User: The target is a MIP18 family-like domain-containing protein from Nautiliaceae.

Target sequence: MDFFKIIQTIESVQHPAIATSLVNLGILQDIDFEDNTVKATFVWPFANIPIKDQLINSVKAPLENMGLNFEYDERIMDEAEREKFLELEKKYWKGGPAACGA

Starting minibinder sequence: SPPLTASQEFRAFRRFMREAGGEALARGIRAFRRGEPVDDILREARRDFKRKAHLRPDLFASEAAIDEAAAFVVEQVREVLAAQ

A model of the two together, with the target as the first chain:
């Protein structure tokens, strides 16, 4: 069982607009593996996220390319999770933290 | 008592990687702030990780498995130090 390869694949998935991983942002949680299936929970910072399908596929596609199944649940972040997400978004935003300070 | 399920084994392995990787990262940042060269920091991180992994034969079946995991942790440290 090559658990390391599974972990490497998941931990390496970055957000397209924020220069850090989905795991670090708290968007991907409860990661588990059983019976050739990776299980996880997408935890959304807001109810209306226009790129949900892109984010889900960024995890699903590399796992399926490894021959693994991917199953997931979804929920909305609580206040503490959202606060942490917003801090990381500001710090790692790919458009730069000084956009408003120009 | 019954053997661990694949899920329990996976979670134990992931916990080890996150804990050992987190320790390597914290030590690397402190060493970087003291002015230590990045190459020396990465070499130490690799050595320290391998020492911990050798204490866990239940998680690592071979030297090759330890080497792969160590390389991953070292690269994570390198990326974080480059962002400092």
């Amino acid at each position: 069982m090559d658990f390391f390869k599974i972990i490497q694949t998941i931990e390496s998935v970055q957000h397209p607009a924020i220069a850090t991983s989905l795991v670090n942002l708290g968007i991907l949680q409860d990661i588990d593996f059983e019976d050739n299936t990776v299980k996880a929970t997408f935890v959304w910072p807001f109810a209306n996220i226009p790129i949900k399908d892109q984010l889900i596929n960024s995890v699903k596609a590399p796992l399926e390319n490894m021959g693994l199944n991917f199953e997931y649940d979804e929920r909305i972040m609580d206040e503490a999770e959202r606060e942490k997400f917003l801090e990381l978004e500001k710090k790692y935003w790919k458009g730069g933290p000084a956009a408003c300070g120009a | 008592s019954p053997p661990l399920t694949a899920s329990q084994e996976f979670r134990a392995f992931r916990r080890f990687m996150r804990e050992a990787g987190g320790e390597a990262l914290a030590r690397g940042i402190r060493a970087f702030r003291r002015g230590e060269p990045v190459d020396d920091i990465l070499r130490e991180a690799r050595r320290d990780f391998k020492r911990k992994a050798h204490l866990r034969p239940d998680l690592f079946a071979s030297e090759a498995a330890i080497d792969e995991a160590a390389a991953f942790v070292v690269e994570q440290v390198r990326e974080v130090l480059a962002a400092q």

Expert: All structures and effects on binding discussed here are computed predictions, not measurements.

User: What does p.Phe10His do to the binder?

Expert: The modelled interface deteriorates sharply, so the starting design remains the reference. Phe10, on the binder's first helix, lies against target Phe3, Ile6, Ile7, Ile31, Asp32 and Phe33, a largely hydrophobic patch. Histidine is smaller and more polar, which probably suits that patch poorly, and the variant has no reliable placement on the target.

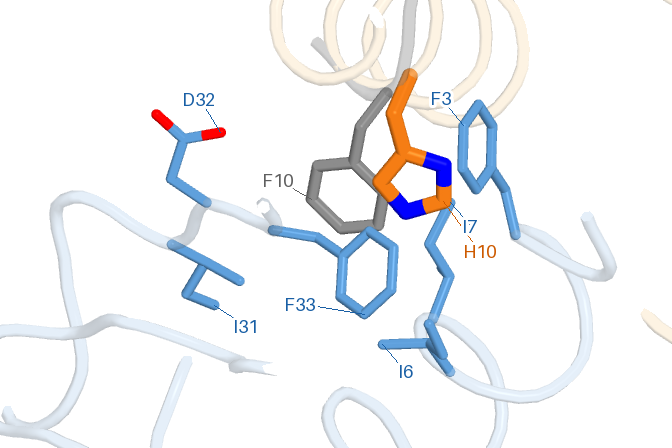
The p.Phe10His variant is laid onto the reference pose, with the old side chain gray, the new one orange, and target Phe3, Ile6, Ile7, Ile31, Asp32 and Phe33 blue. In every panel, a dashed line is a polar contact in that particular model; the text counts only contacts that most of the models share.

User: What about p.Ser7Asn/p.Arg11Thr?

Expert: This pair is predicted to be very harmful. In the reference, both first-helix residues hold target Asp32, Ser7 through a hydrogen bond and Arg11 through a salt bridge, and Ser7 also touches target Glu34. Threonine cannot supply the positive charge, and asparagine may misplace the hydrogen bond. The variant's docking is uncertain, and neither edit can be blamed alone.

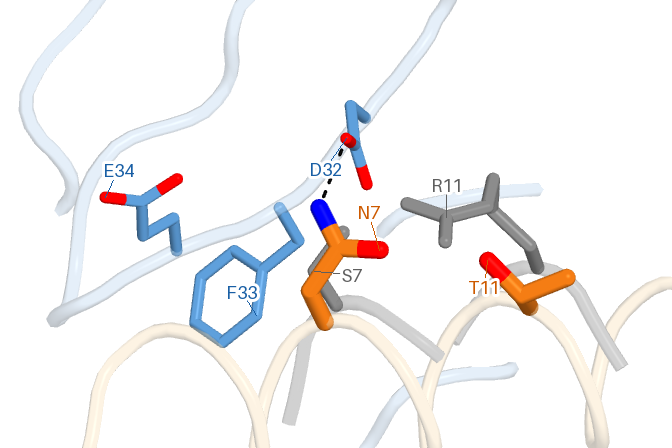
The edits p.Ser7Asn/p.Arg11Thr appear beside target Asp32, Phe33 and Glu34.

User: How does p.Phe10Tyr fare?

Expert: It makes the modelled interface much worse. Tyrosine keeps the ring that meets target Phe3, Ile6 and Phe33 but adds a hydroxyl, which may lack room or a hydrogen-bond partner there. No dependable bound arrangement emerges to confirm either explanation.

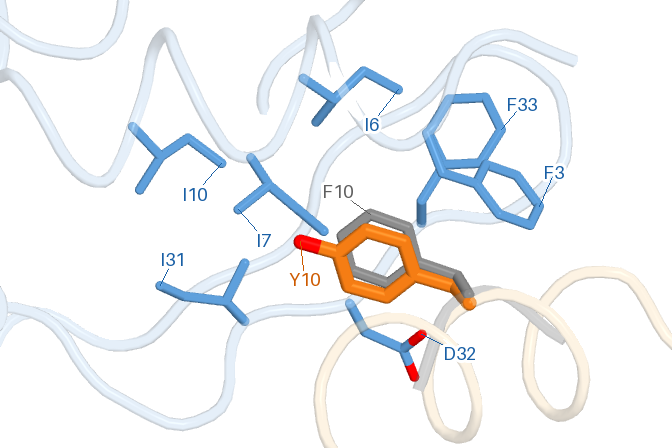
The p.Phe10Tyr variant is overlaid on the reference pose among target residues including Phe3, Ile6, Ile7, Ile31 and Phe33.

User: And p.Glu9Arg/p.Arg51Tyr?

Expert: The modelled interface is essentially unchanged, and the reference stays. Binder position 9, on the first helix, rests against target Phe3 as either glutamate or arginine, suggesting that the side chain's carbon stretch matters more than its charge. Position 51, on the second helix, makes no consistent target contact in either form.

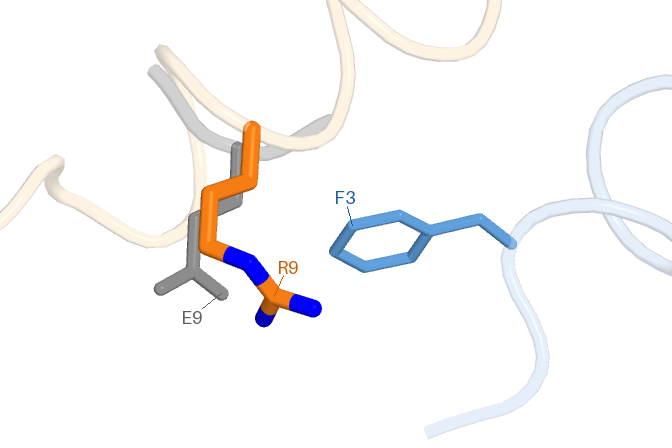
The edit p.Glu9Arg is shown next to target Phe3.

User: What happens with p.Ala6Ser?

Expert: It is predicted to be harmless, with no gain to carry forward. Ala6, on the binder's first helix, only grazes target Phe3 and Phe33. Serine also brushes target Glu34 and Asp35, but seems too short to engage any of them firmly.

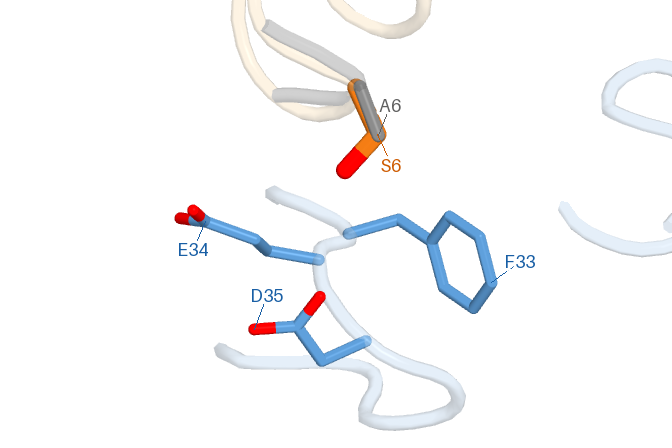
The edit p.Ala6Ser is drawn with target Phe33, Glu34 and Asp35.

User: What is the effect of p.Phe10Met?

Expert: The modelled interface deteriorates greatly. The reference's contacts with the patch around target Ile7 and Ile31 give way to no well-defined binding mode. Methionine is hydrophobic but flexible and lacks a flat ring, so the patch appears to need a particular shape as well as a nonpolar surface.

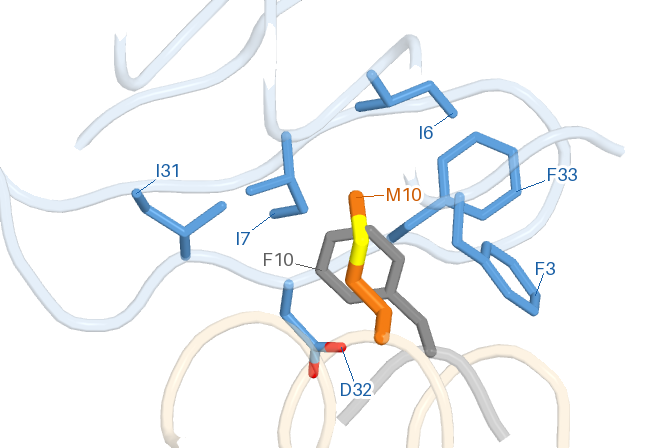
The edit p.Phe10Met is shown among target Phe3, Ile6, Ile7, Ile31, Asp32 and Phe33.

User: How about p.Phe10Ile/p.Glu68Asn?

Expert: Together they are predicted to be highly harmful. Glu68, on the binder's third helix, touches target Phe4 and sits near the like charge of target Asp2. Asparagine would remove that repulsion, while branched isoleucine would cover less of the hydrophobic patch than Phe10. The other edits at position 10 make it the likelier cause, but the variant cannot be placed reliably and the two effects are not separated.

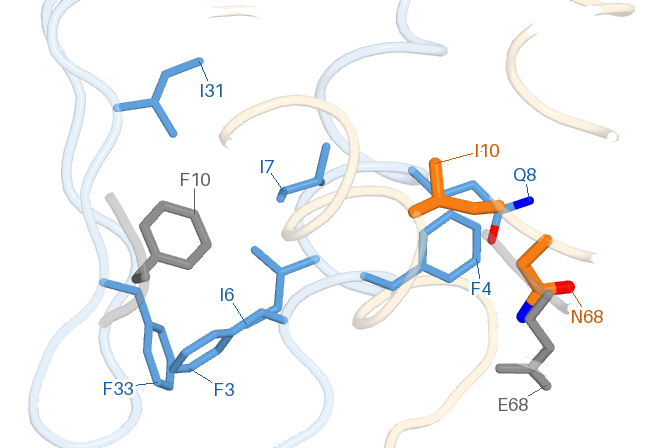
The p.Phe10Ile/p.Glu68Asn variant is laid onto the reference pose near target residues including Phe3, Phe4, Ile7 and Phe33.

User: What does p.Phe72Val do?

Expert: The modelled interface holds steady, and the starting design is still the reference. On the binder's third helix, valine touches target Phe4 and Gln8 just as phenylalanine does. A smaller hydrophobic side chain apparently suffices here.

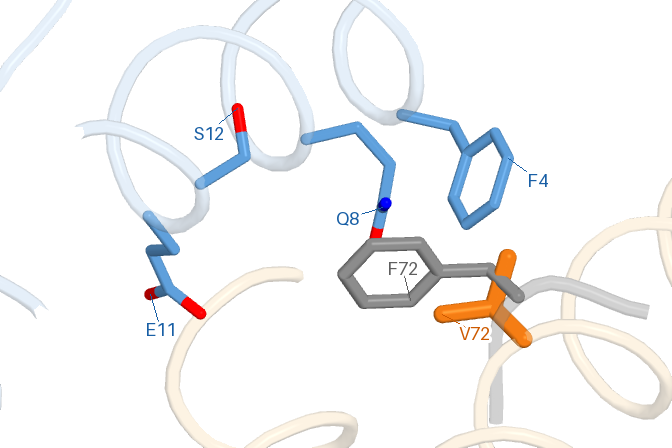
The edit p.Phe72Val appears with target Phe4, Gln8, Glu11 and Ser12.

User: And p.Ala83His?

Expert: The modelled interface improves greatly, and this variant becomes the reference. Ala83, at the end of the binder's third helix, has no lasting contact with the target, whereas histidine reaches target Tyr92. Its ring offers a broader surface to the tyrosine than a methyl group can, which plausibly extends the interface.

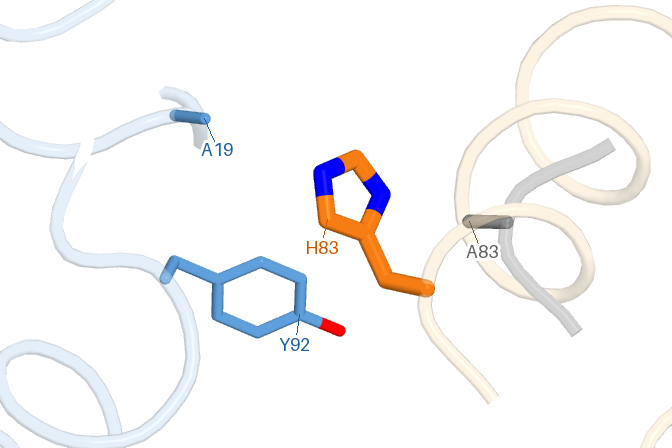
The edit p.Ala83His is shown with target Ala19 and Tyr92.

User: What comes of p.Arg14Tyr?

Expert: It is predicted to be very helpful and joins His83 in the reference. Arg14, on the binder's first helix, lies against target Ile7 and Ile31 and forms a salt bridge with target Glu11. Tyrosine keeps both isoleucine contacts and hydrogen-bonds to Glu11, while binder Arg18 regains the salt bridge to Glu11 seen in the starting design. The ring probably covers the isoleucines better, with the glutamate still well partnered.

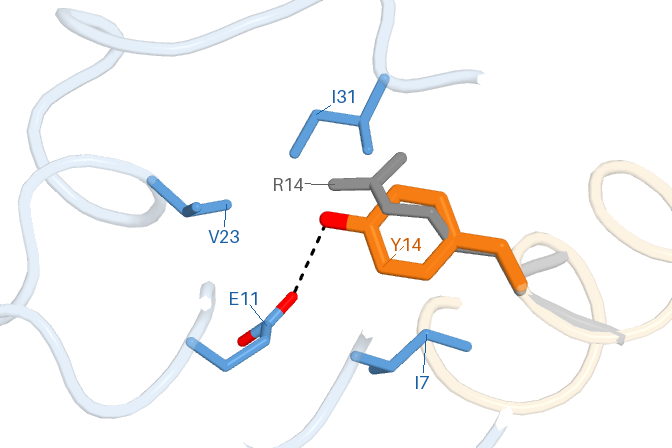
The edit p.Arg14Tyr is drawn with target Ile7, Glu11, Val23 and Ile31.

User: How does p.Phe10Ile/p.Met17Tyr compare?

Expert: The modelled interface deteriorates severely, so neither edit is kept. Binder Ile10 retains most of phenylalanine's neighbours but loses target Ile31. Farther along the first helix, Tyr17 keeps methionine's contact with target Phe4 and adds target Ile7 and Glu11. Other contacts shift too: binder Tyr14 and Arg18 reach target Val23, while binder Ser7, Phe72 and His83 lose their packing against target Glu34, Phe4 and Tyr92, respectively. The binder may be sitting differently, and either edit could contribute.

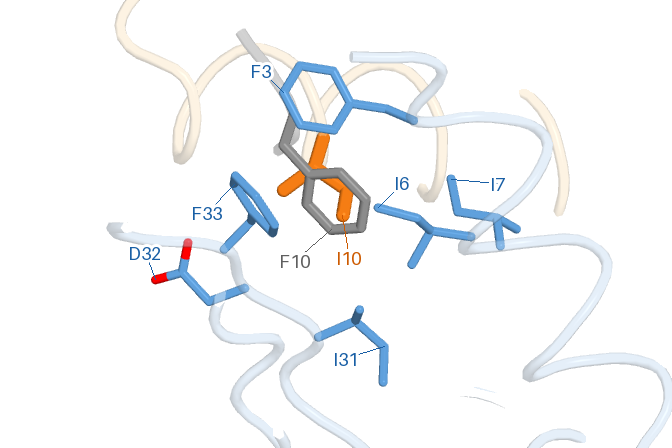
The edit p.Phe10Ile is shown among target Phe3, Ile6, Ile7, Ile31, Asp32 and Phe33.

User: What about p.Phe13Tyr?

Expert: This edit is predicted to be harmless, leaving the reference as it is. Either ring on the first helix contacts target Phe3, Phe4 and Ile7, although binder Met17 loses touch with Phe4 in the variant. Position 13 seems to have room for a hydroxyl that position 10 does not accept.

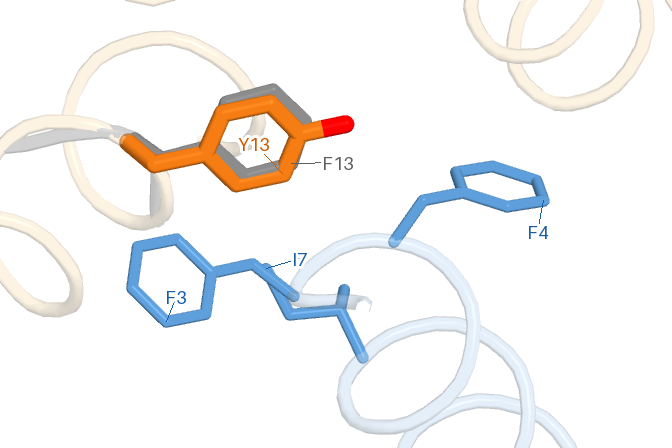
The edit p.Phe13Tyr appears beside target Phe3, Phe4 and Ile7.

User: What happens with p.Tyr14Asn?

Expert: The modelled interface deteriorates, and Tyr14 stays. Asparagine still touches target Ile7 but loses target Ile31 and the hydrogen bond to target Glu11, and binder Arg18 loses its salt bridge as well. Although it can form hydrogen bonds, asparagine is probably too short to span this site.

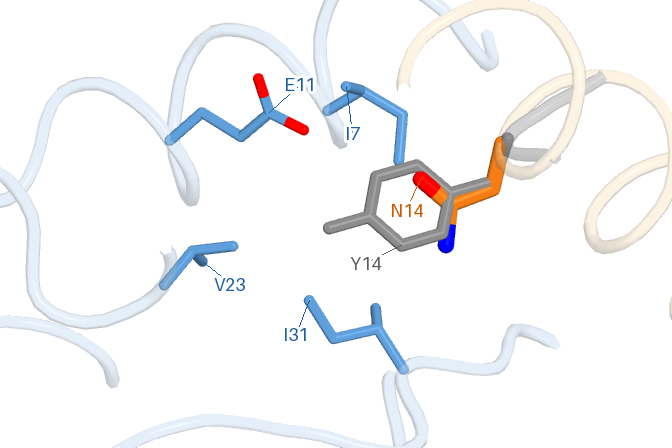
The edit p.Tyr14Asn is shown with target Ile7, Glu11, Val23 and Ile31.

User: And p.Ala6Glu/p.Leu59Phe?

Expert: The pair is predicted to be helpful, and both edits enter the reference. Where alanine only skims the surface, binder Glu6 settles against target Phe3, Phe33 and Glu34 and hydrogen-bonds to the backbone of target Asp35. Position 59, in a binder loop, has no persistent target contact before or after. Glutamate's longer reach is the more visible explanation, though no variant isolates it.

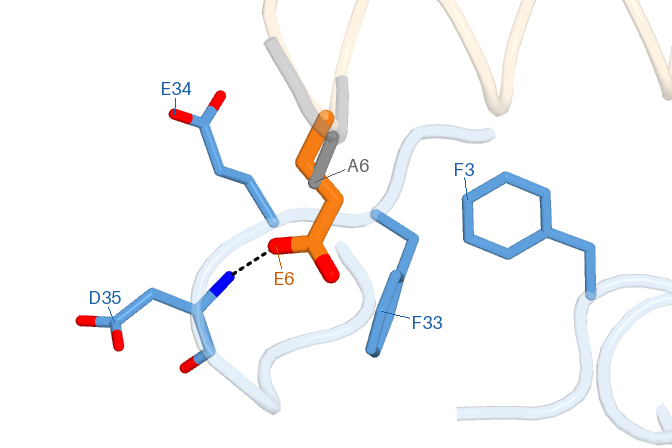
The edit p.Ala6Glu is drawn with target Phe3, Phe33, Glu34 and Asp35.

User: What does p.Glu9Arg do by itself?

Expert: It leaves the modelled interface about level and is not adopted. Arginine preserves the contact with target Phe3 despite the reversed charge. Elsewhere, the reference's hydrogen bond from binder Gln76 to target Glu11 disappears without evident cost.

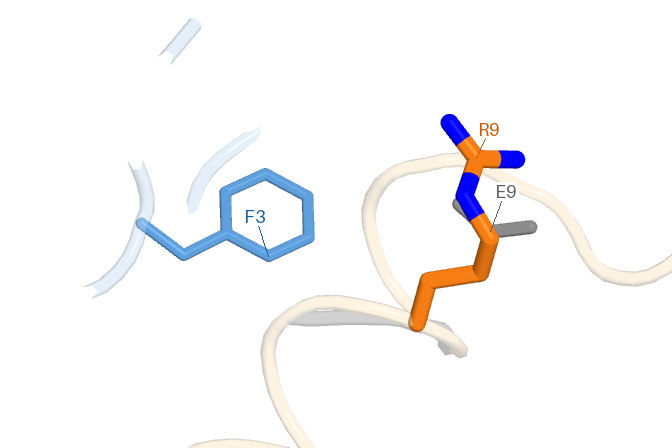
The edit p.Glu9Arg appears beside target Phe3.

User: How does p.Glu6Ile/p.Phe13Leu fare?

Expert: The combination is predicted to be harmless, and the reference stands. Binder Ile6 keeps target Phe3 and Phe33 but gives up Glu34 and the Asp35 backbone bond, while binder Leu13 keeps target Phe3 and Ile7 but loses Phe4. Binder Gln76 also loses its bond to target Glu11. In possible compensation, binder Glu79 hydrogen-bonds to target Gln14, binder His83 meets target Ala19, and binder Glu68 is no longer close to target Asp2.

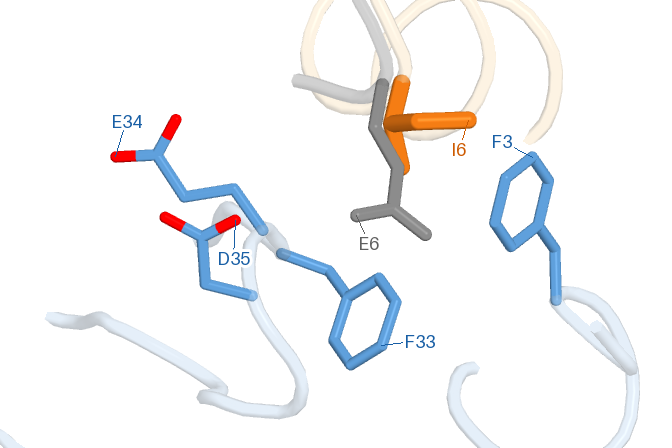
The edit p.Glu6Ile is shown with target Phe3, Phe33, Glu34 and Asp35.

User: What about p.Glu9Lys?

Expert: The modelled interface shows no real change, so Glu9 stays. Lysine lies against target Phe3 as glutamate and arginine do, again consistent with a contact that depends little on charge.

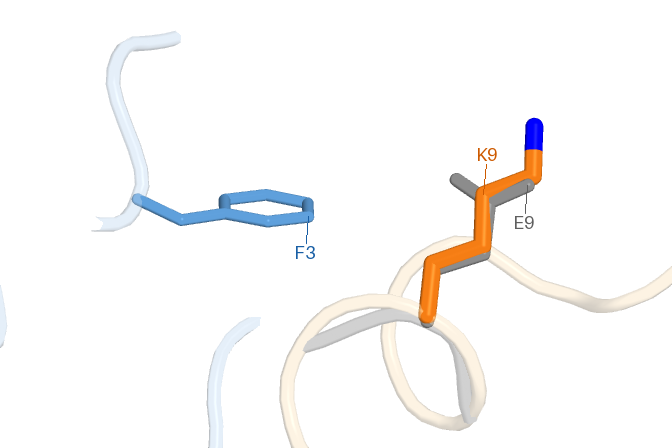
The edit p.Glu9Lys is drawn next to target Phe3.

User: Which design is best overall?

Expert: It is the one carrying p.Ala6Glu/p.Arg14Tyr/p.Leu59Phe/p.Ala83His, whose interface is confidently modelled and predicted to be far better than the starting one.

Its sequence is: SPPLTESQEFRAFYRFMREAGGEALARGIRAFRRGEPVDDILREARRDFKRKAHLRPDFFASEAAIDEAAAFVVEQVREVLAHQ

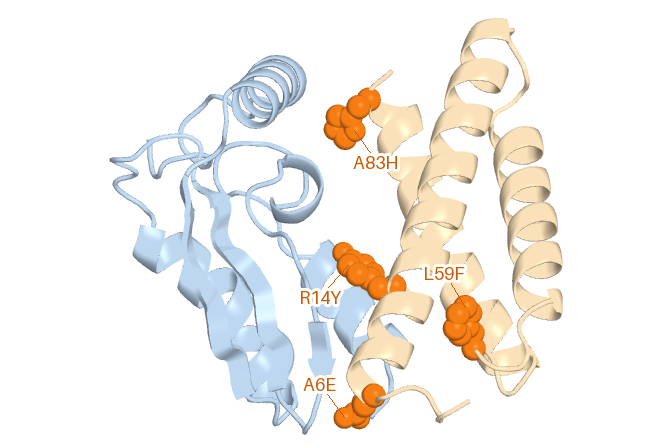
The whole final complex shows the target in pale blue and the binder in pale orange, with side chains that differ from the start as orange spheres.

User: What does this target want from a binder?

Expert: The predictions favor a first helix that sets Phe10 into the patch around target Phe3, Ile6, Ile7, Ile31 and Phe33. Beside it, they favor tyrosine at binder position 14, covering target Ile7 and Ile31 while bonding to target Glu11. Polar partners border this core, with binder Ser7 and Arg11 at target Asp32 and binder Arg18 at target Glu11.

Histidine is favored at binder position 83, although its contact with target Tyr92 is not a steady feature of the final model, so the reason is uncertain. Binder Glu6 is favored together with Phe59, but its backbone bond appears dispensable. There is more latitude at binder position 9, which accepts long side chains of either charge, at 13, which accepts tyrosine or, alongside binder Ile6, leucine, and at 72, which accepts valine.

The predictions argue against replacing binder Phe10, even with tyrosine or methionine, against shortening Tyr14 to asparagine, and against changing both partners of target Asp32 at once.